Engineer: The target is a Sel1 repeat family protein from an unclassified Idiomarina, possibly just one domain of it.

Target sequence: MSRNDINQWQTDLLARVDSLIATLQQQPALTVESVDDKRPDQRPSVAKRAKYHYVKAAECYQDTPFRAAKHFRRAAMLGHSKSMRFLGQMYQTGEHLPQSDFHAFAWILLASKAGDSQASDMLDALKQRLTTVLIIAAARLAAERFEQMCDID

Starting nanobody, numbered sequentially along the chain: QVQLVESGGGLVQAGGSLRLSCAASGRTSGIFLMAWFRQAPGKEREFVAAVIGDDSTRYADSVKGRFTISRDNAKNTVFLQMNSLKPEDTAVYYCAAGTIGSRVERKESLDYWGQGTQVTVSS

Backbone model:
């Protein structure tokens, strides 16, 4: 397998990730309601569960910001693009999470690909603080998280 | 660089109502909360109300039940509906915005401030 074949395979994979993220962008936000997981066929939609955790993060941030970070992560893993951006910002600043430009970049890249236009402005600043090797590694982490998001129902 | 512009202040009789608005422009991607503060003559600037995230609200006890904070669908404009106004509500009202690290009980943690709008409640 030539180096050009490997590069084309990686480009094709990233294009598939971009297409799946664009599909997630088309899903509307839902009003958060109480979650009741008694029966699998009565479970709230992924978008509804994602919104629930986003609202919980906002509700508790001022009083219990570590619990809010947990809720942001749950919403982000359920595909909530704004939660990905705010979680990335928490990693970037070290607010109640260990400071990590690497994890910030991975989450903010996912937010941008999921249609959060405000996340795109943040990526350029983060690239200035990361090596090319770390940028590539963070993009691979973002793709792994996206695969995990696709498996959630 | 976020710029906040307040409007809607003015003179009103006690018992009356006013609606303030605050429009945010510029690089708003980092904003997690928007809030109203007020400063009466000779007093410290104090918290009034906030919208955190999209629609989570918090109010100072002194305005709870009388004031309502809300936001438009664009999420970059917030409103403060002030009902049952009292002379002690007379103040300059400031719009503020904060990032993830901002907390409403620490006004110095708020990253952006407007120029303020005067509200005067006559008896």
């Amino acid at each position: 397998m030539s180096r050009n074949d490997i590069n084309q395979w990686q480009t094709d994979l990233l294009a598939r990730v971009d297409s799946l993220i664009a599909t997630l962008q088309q899903q509307p936000a839902l009003t958060v309601e109480s979650v009741d997981d008694k029966r699998p066929d009565q479970r709230p939609s992924v978008a509804k569960r994602a919104k629930y955790h986003y609202v919980k993060a906002a509700e508790c941030y001022q009083d219990t910001p570590f619990r809010a970070a947990k809720h942001f992560r749950r919403a982000a893993m359920l595909g909530h693009s704004k939660s990905m951006r705010f979680l990335g910002q928490m990693y970037q600043t070290g607010e109640h999470l260990p400071q990590s430009d690497f994890h910030a970049f991975a989450w903010i890249l996912l937010a941008s690909k999921a249609g959060d236009s405000q996340a795109s402005d943040m990526l350029d600043a983060l690239k200035q603080r990361l090596t090319t090797v770390l940028i590539i590694a963070a993009a691979r982490l973002a793709a792994e998280r996206f695969e995990q998001m696709c498996d959630i129902d | 660089q976020v710029q906040l512009v307040e409007s809607g202040g003015g003179l009103v009789q006690a018992g009356g109502s006013l609606r303030l608005s605050c429009a945010a422009s510029g690089r708003t991607s980092g904003i997690f909360l928007m809030a109203w503060f007020r400063q009466a003559p000779g007093k410290e600037r104090e918290f009034v109300a906030a919208v955190i995230g999209d629609d989570s609200t918090r109010y100072a006890d002194s305005v709870k039940g009388r004031f309502t904070i809300s936001r438009d669908n664009a999420k970059n404009t917030v409103f403060l509906q002030m009902n049952s106004l009292k002379p002690e509500d007379t103040a300059v009202y400031y719009c503020a915005a904060g990032t993830i690290g901002s907390r409403v009980e620490r006004k110095e943690s708020l990253d952006y401030w407007g120029q303020g709008t005067q509200v005067t409640v006559s008896s």

Analyst: All structures and effects on binding here are a model's predictions, not measurements.

Engineer: What happens with D54K and R103K in the nanobody?

Analyst: Predicted affinity is far lower, and the candidate has no reliable placement. In the parent sequence, D54 in CDR2 forms a salt bridge with target K82, while R103 in CDR3 hydrogen-bonds to the backbone of target Q62. A lysine facing K82 plausibly turns attraction into repulsion, though either mutation could contribute.

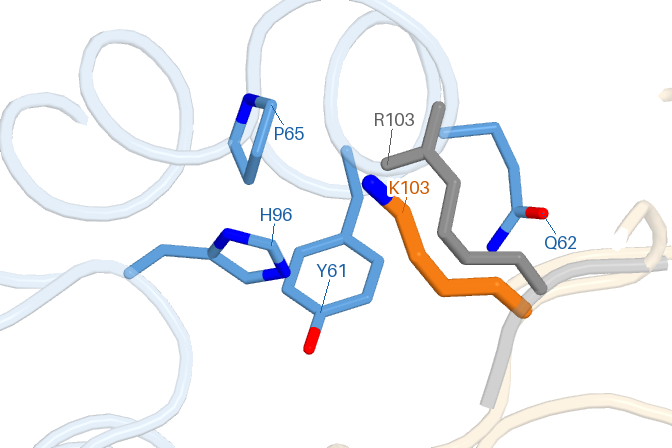
R103K near target Y61, Q62, P65 and H96, with the old side chain gray, the new one orange and target residues blue. Each close-up shows one of several predicted models, with close polar atoms joined by dashes; the text counts only contacts that most of the models share.

Engineer: How about F32Y with G53K?

Analyst: That pair is far inferior by the score, and its position is uncertain. F32 in CDR1 normally rests against target A58, Y61, F72 and F86, a largely nonpolar patch that may not suit an added hydroxyl. G53 in CDR2 lies close to target Y54 and A58, where lysine may lack room.

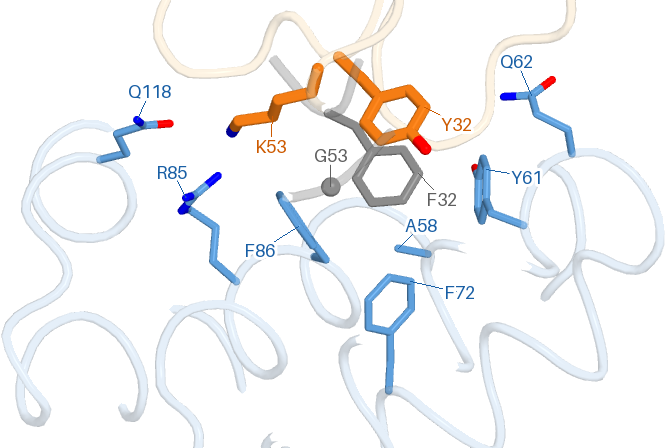
F32Y and G53K with target A58, Y61, Q62, F72, R85, F86 and Q118.

Engineer: And F32Q with I100E?

Analyst: They are predicted to diminish binding sharply, leaving no dependable complex. I100 in CDR3 shares the patch with F32, touching target Y61, F72, F86 and M90. Burying an amide and a charge there would probably cost more in lost hydration than it repays.

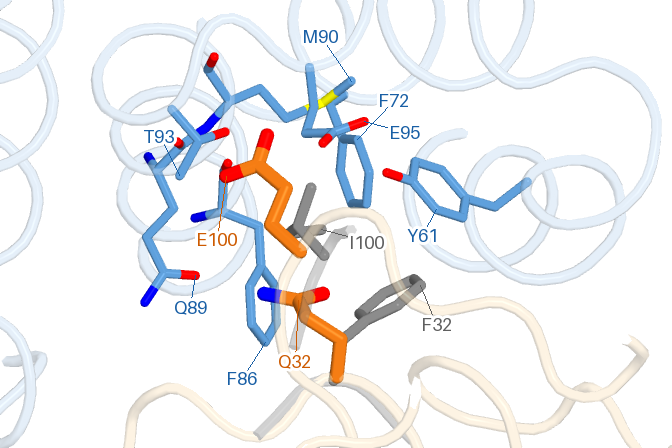
I100E and F32Q laid onto the parent's pose, with target Y61, F72, F86, Q89, M90, T93 and E95.

Engineer: What do S29T and G101K do?

Analyst: Predicted affinity is about the same, so the parent sequence stays. In CDR1, T29 still touches target Q118 but loses serine's backbone hydrogen bonds to R85, Q89 and Q118. In CDR3, K101 reaches target T93 and E95, where glycine made little contact, while binder R58 stops leaning on target Q62. Gains and losses may cancel.

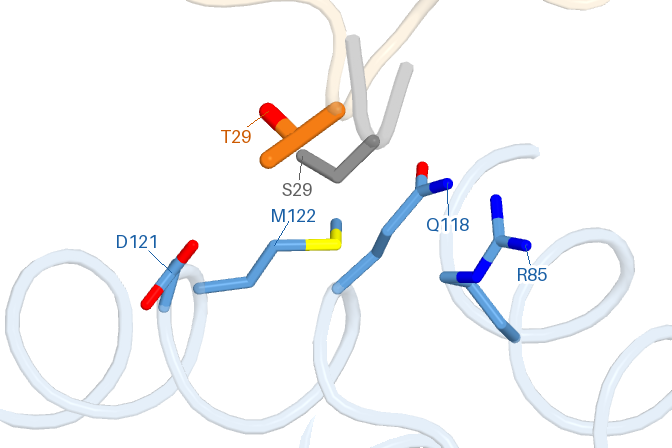
S29T with target R85, Q118, D121 and M122.

Engineer: What about G30L and I100L?

Analyst: The pair is computed to be neutral and is not kept. L30 in CDR1 only grazes target Q89, as glycine did. L100 retains the backbone hydrogen bond to target Y61 and contact with Y61 and F86, but loses F72 and M90. Binder D55 gains a salt bridge with target K51. Position 100 seems to allow some variation in shape.

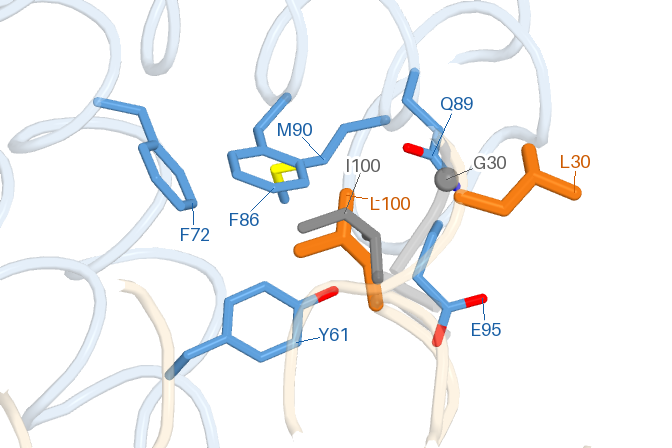
I100L and G30L with target Y61, F72, F86, Q89, M90 and E95.

Engineer: Suppose we take F32D and D54F.

Analyst: This candidate is much less likely to bind, by the model, which cannot place it with confidence. Aspartate brings charge to the target's aromatic patch, and phenylalanine cannot form a salt bridge with target K82. Either mismatch could explain it.

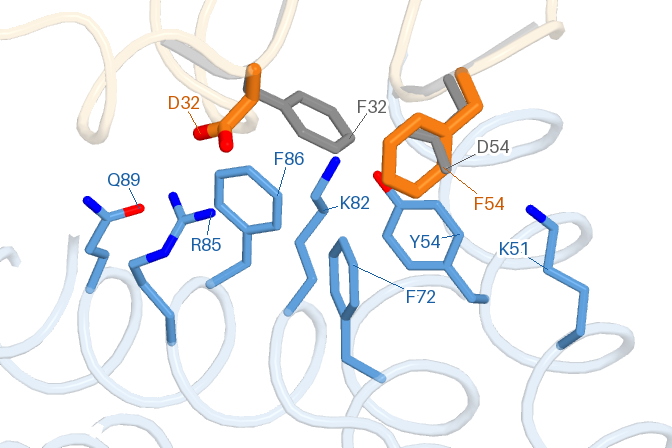
F32D and D54F laid onto the parent's pose, with target K51, Y54, F72, K82, R85, F86 and Q89.

Engineer: How do G53R and R58Y fare?

Analyst: They are computed to be strongly unfavorable, with no trustworthy arrangement. R58 in CDR2 lies against target Q62 and pairs with D63, and tyrosine lacks the charge for that pairing. Arginine at binder position 53 may also crowd the target helix.

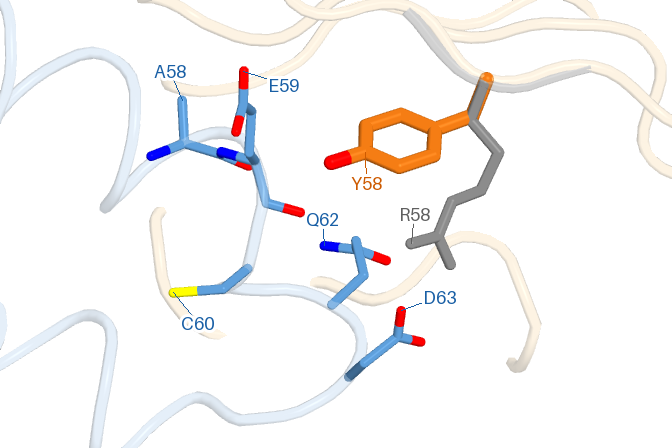
R58Y laid onto the parent's pose, with target A58, E59, C60, Q62 and D63.

Engineer: And F32W with I100T?

Analyst: Predicted affinity is far higher, and this becomes the parent sequence. W32 keeps all of phenylalanine's contacts and adds target Y54. T100 loses target F72 but keeps F86, M90 and Y61, including the backbone bond, and now hydrogen-bonds to Q89 through both backbone and side chain. Binder G30 and T99 also engage Q89. Threonine plausibly suits this border, offering a methyl to the nonpolar patch and a hydroxyl to the glutamine, though the two mutations share the credit.

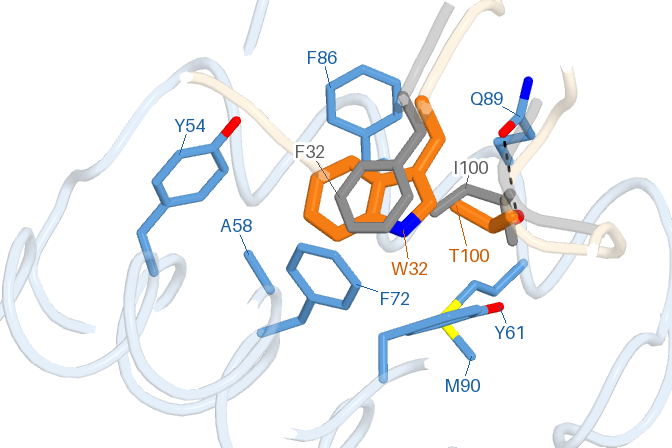
I100T and F32W with target Y54, A58, Y61, F72, F86, Q89 and M90.

Engineer: From there, what do R58N and T100I give?

Analyst: A candidate far inferior by the score. N58 only brushes target Q62, losing arginine's salt bridge with D63 and hydrogen bond to the E59 backbone. I100 regains target F72 but gives up the hydrogen bonds to Y61 and Q89, and binder T99 leaves Q89. Polar anchors vanish at two sites, so the blame cannot be divided.

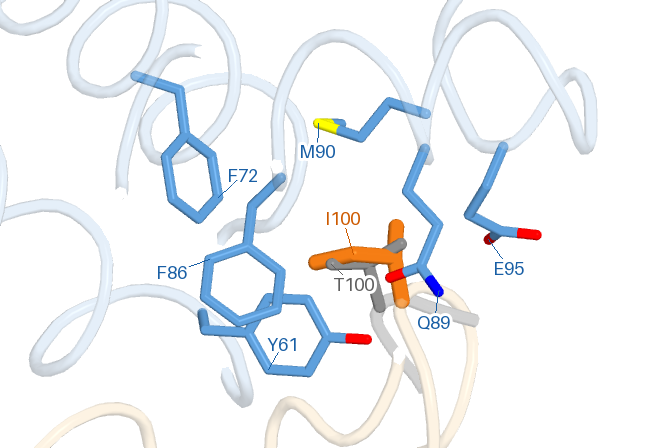
T100I with target Y61, F72, F86, Q89, M90 and E95.

Engineer: What about G30D and V104D?

Analyst: They are predicted to diminish binding greatly, and the docking becomes unreliable. The parent's G30 backbone bonds to target Q89, while V104 in CDR3 rests on target Q62 and bonds to it through its own backbone. Aspartates might disturb these close approaches, and D104 could be repelled by target D63.

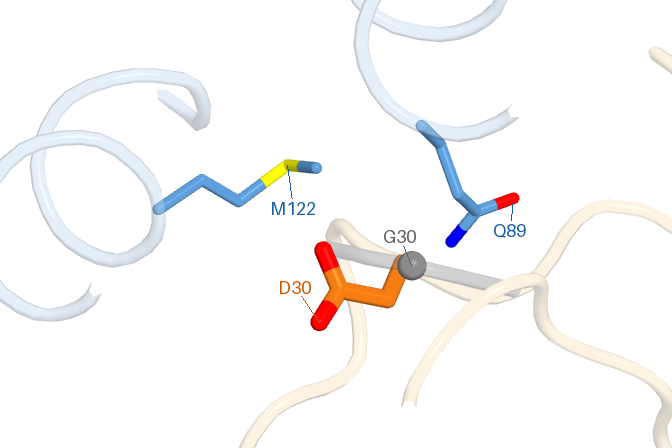
G30D laid onto the parent's pose, with target Q89 and M122.

Engineer: How does D54S with R58H compare?

Analyst: Predicted affinity is much lower. Binder D54 had a hydrogen bond to target Y54 as well as the K82 salt bridge, and serine hardly reaches either residue. H58 makes no consistent contact, so the bridge to target D63 goes too. Shorter, largely uncharged side chains seem unable to replace this charged pair.

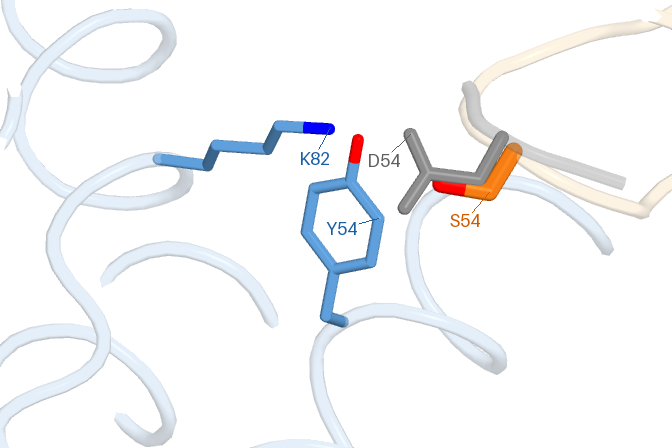
D54S with target Y54 and K82.

Engineer: And S29T with G53S?

Analyst: The model finds it far less likely to bind and settles on no clear placement. In the parent sequence, S29 bonds through its backbone to target R85 and touches Q118 and M122. S29T appeared in a neutral candidate earlier, albeit on another parent, so suspicion falls on G53S. Even serine may be too large beside target Y54 and A58.

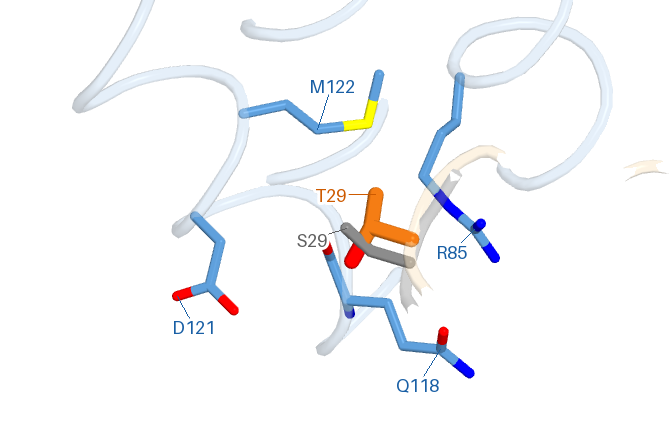
S29T laid onto the parent's pose, with target R85, Q118, D121 and M122.

Engineer: What comes of D55E and E105Q?

Analyst: They are predicted to boost binding, and both enter the parent sequence. E105 in CDR3 sat near target D63, and the neutral glutamine plausibly relieves that repulsion. In CDR2, E55 lightly touches target K51 and V55, where aspartate had no consistent contact. Binder R106 gains a salt bridge with target E95, while R103 loses its bond to the target Q62 backbone. Neither mutation is tested alone.

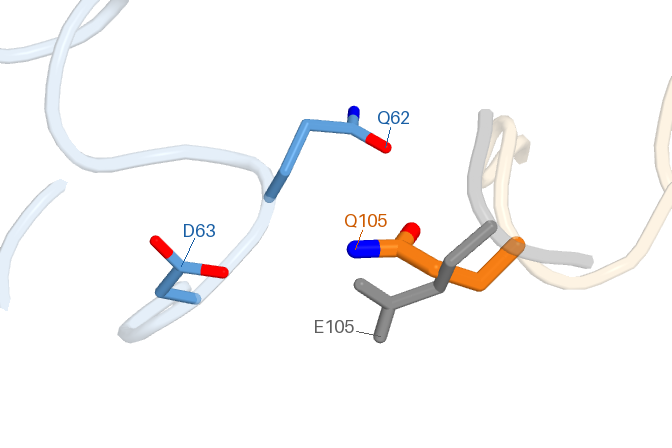
E105Q with target Q62 and D63.

Engineer: What about W32F and R103F?

Analyst: This candidate is superior by the score and becomes the parent sequence. Where R103 touched only target Q62, F103 spreads across Y61, Q62 and P65, a surface that plausibly suits a flat ring. Binder S102 gains a backbone bond to Q62. F32 gives up target Y54 but holds the rest of its patch, so tryptophan appears dispensable. Binder I52 loses target Y61 and R106 loses its bridge to E95, evidently affordable losses.

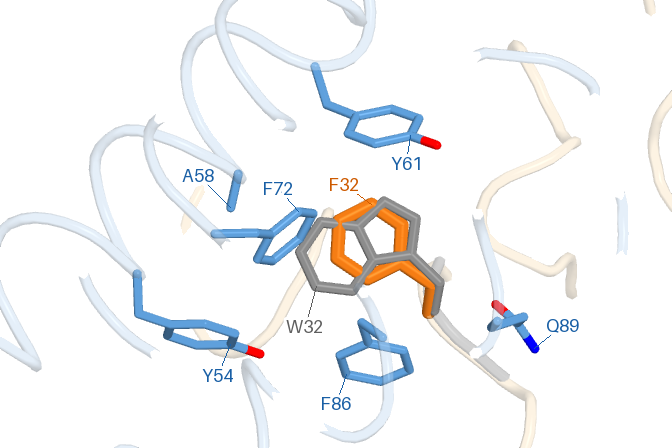
W32F with target Y54, A58, Y61, F72, F86 and Q89.

Engineer: How do D54E and F103N turn out?

Analyst: They are computed to be unfavorable. E54 keeps the bridge to target K82 and still touches Y54, but loses the hydrogen bond to it. N103 trades the ring's broad contact for a hydrogen bond to the target Q62 backbone. Binder E55 gains a bridge to target K51, which apparently does not compensate.

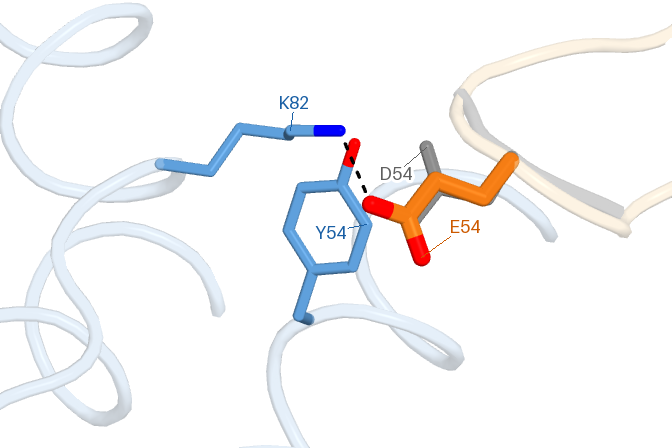
D54E with target Y54 and K82.

Engineer: And G30S with R58F?

Analyst: Predicted affinity is far lower, with no credible complex. Phenylalanine can reproduce neither arginine's bridge to target D63 nor its bond to the E59 backbone. Serine might disturb G30's backbone bond to target Q89, but leucine was tolerated there on the starting sequence, so R58F seems the likelier cause.

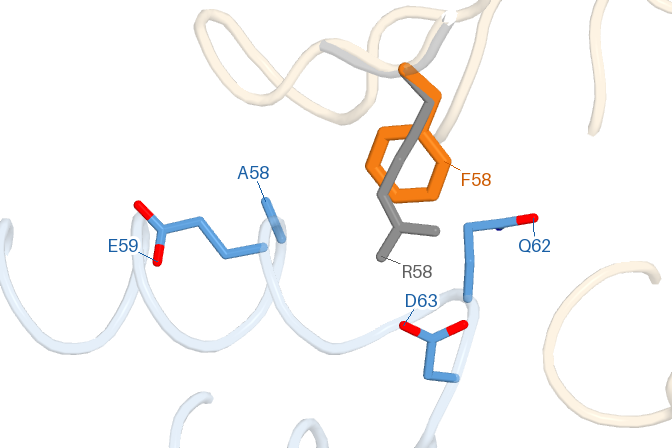
R58F laid onto the parent's pose, with target A58, E59, Q62 and D63.

Engineer: What do I52L and R58A do?

Analyst: The candidate is far inferior by the score, and its placement is uncertain. I52 in CDR2 fits against target A58 and Q62, where leucine's different branching might sit poorly. Alanine removes the charge that pairs with target D63. Every replacement of R58 accompanies a large predicted loss, though always alongside another mutation.

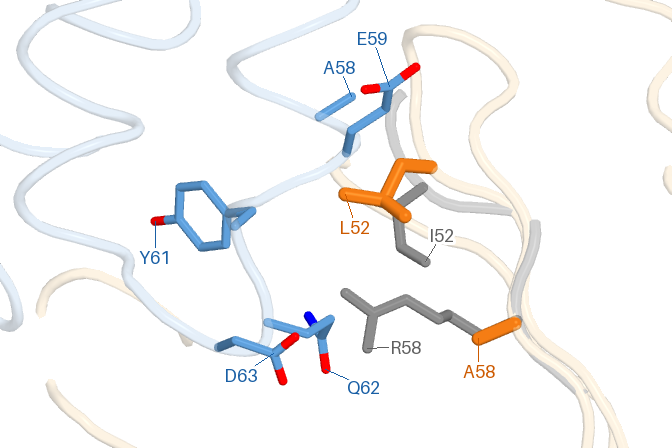
R58A and I52L laid onto the parent's pose, with target A58, E59, Y61, Q62 and D63.

Engineer: Which sequence is best overall?

Analyst: The one carrying D55E, I100T, R103F and E105Q, with position 32 back to phenylalanine. Its predicted affinity is far higher than the start's, and its modelled interface is confident.

Its sequence: QVQLVESGGGLVQAGGSLRLSCAASGRTSGIFLMAWFRQAPGKEREFVAAVIGDESTRYADSVKGRFTISRDNAKNTVFLQMNSLKPEDTAVYYCAAGTTGSFVQRKESLDYWGQGTQVTVSS

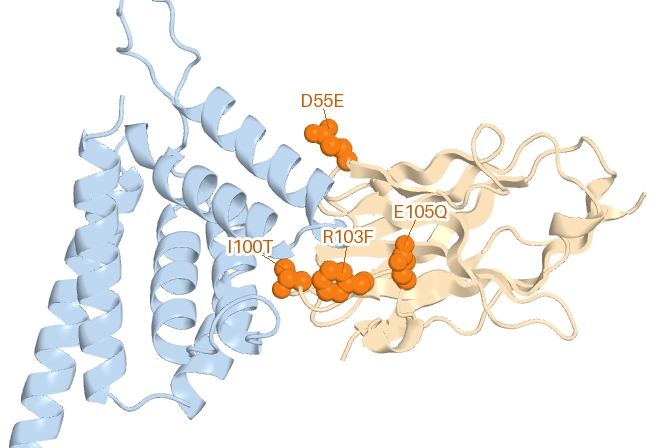
The whole final complex, with the target pale blue, the binder pale orange and side chains that differ from the start as orange spheres.

Engineer: So what does this target want from a binder?

Analyst: The predictions favor phenylalanine or tryptophan at binder position 32, against target A58, Y61, F72 and F86, with threonine at 100 linking that patch to Q89. In CDR2, they favor D54 facing target K82 and Y54, R58 facing target D63, and a nonpolar I52 against the helix. In CDR3, they favor a ring at 103 over target Y61, Q62 and P65, backbone bonds from S102 and V104 to Q62, and a neutral residue at 105. They argue against charge in the aromatic patch, acids near target D63, any side chain at binder position 53, and losing either CDR2 salt bridge. Since the mutations come in pairs, each preference remains an inference.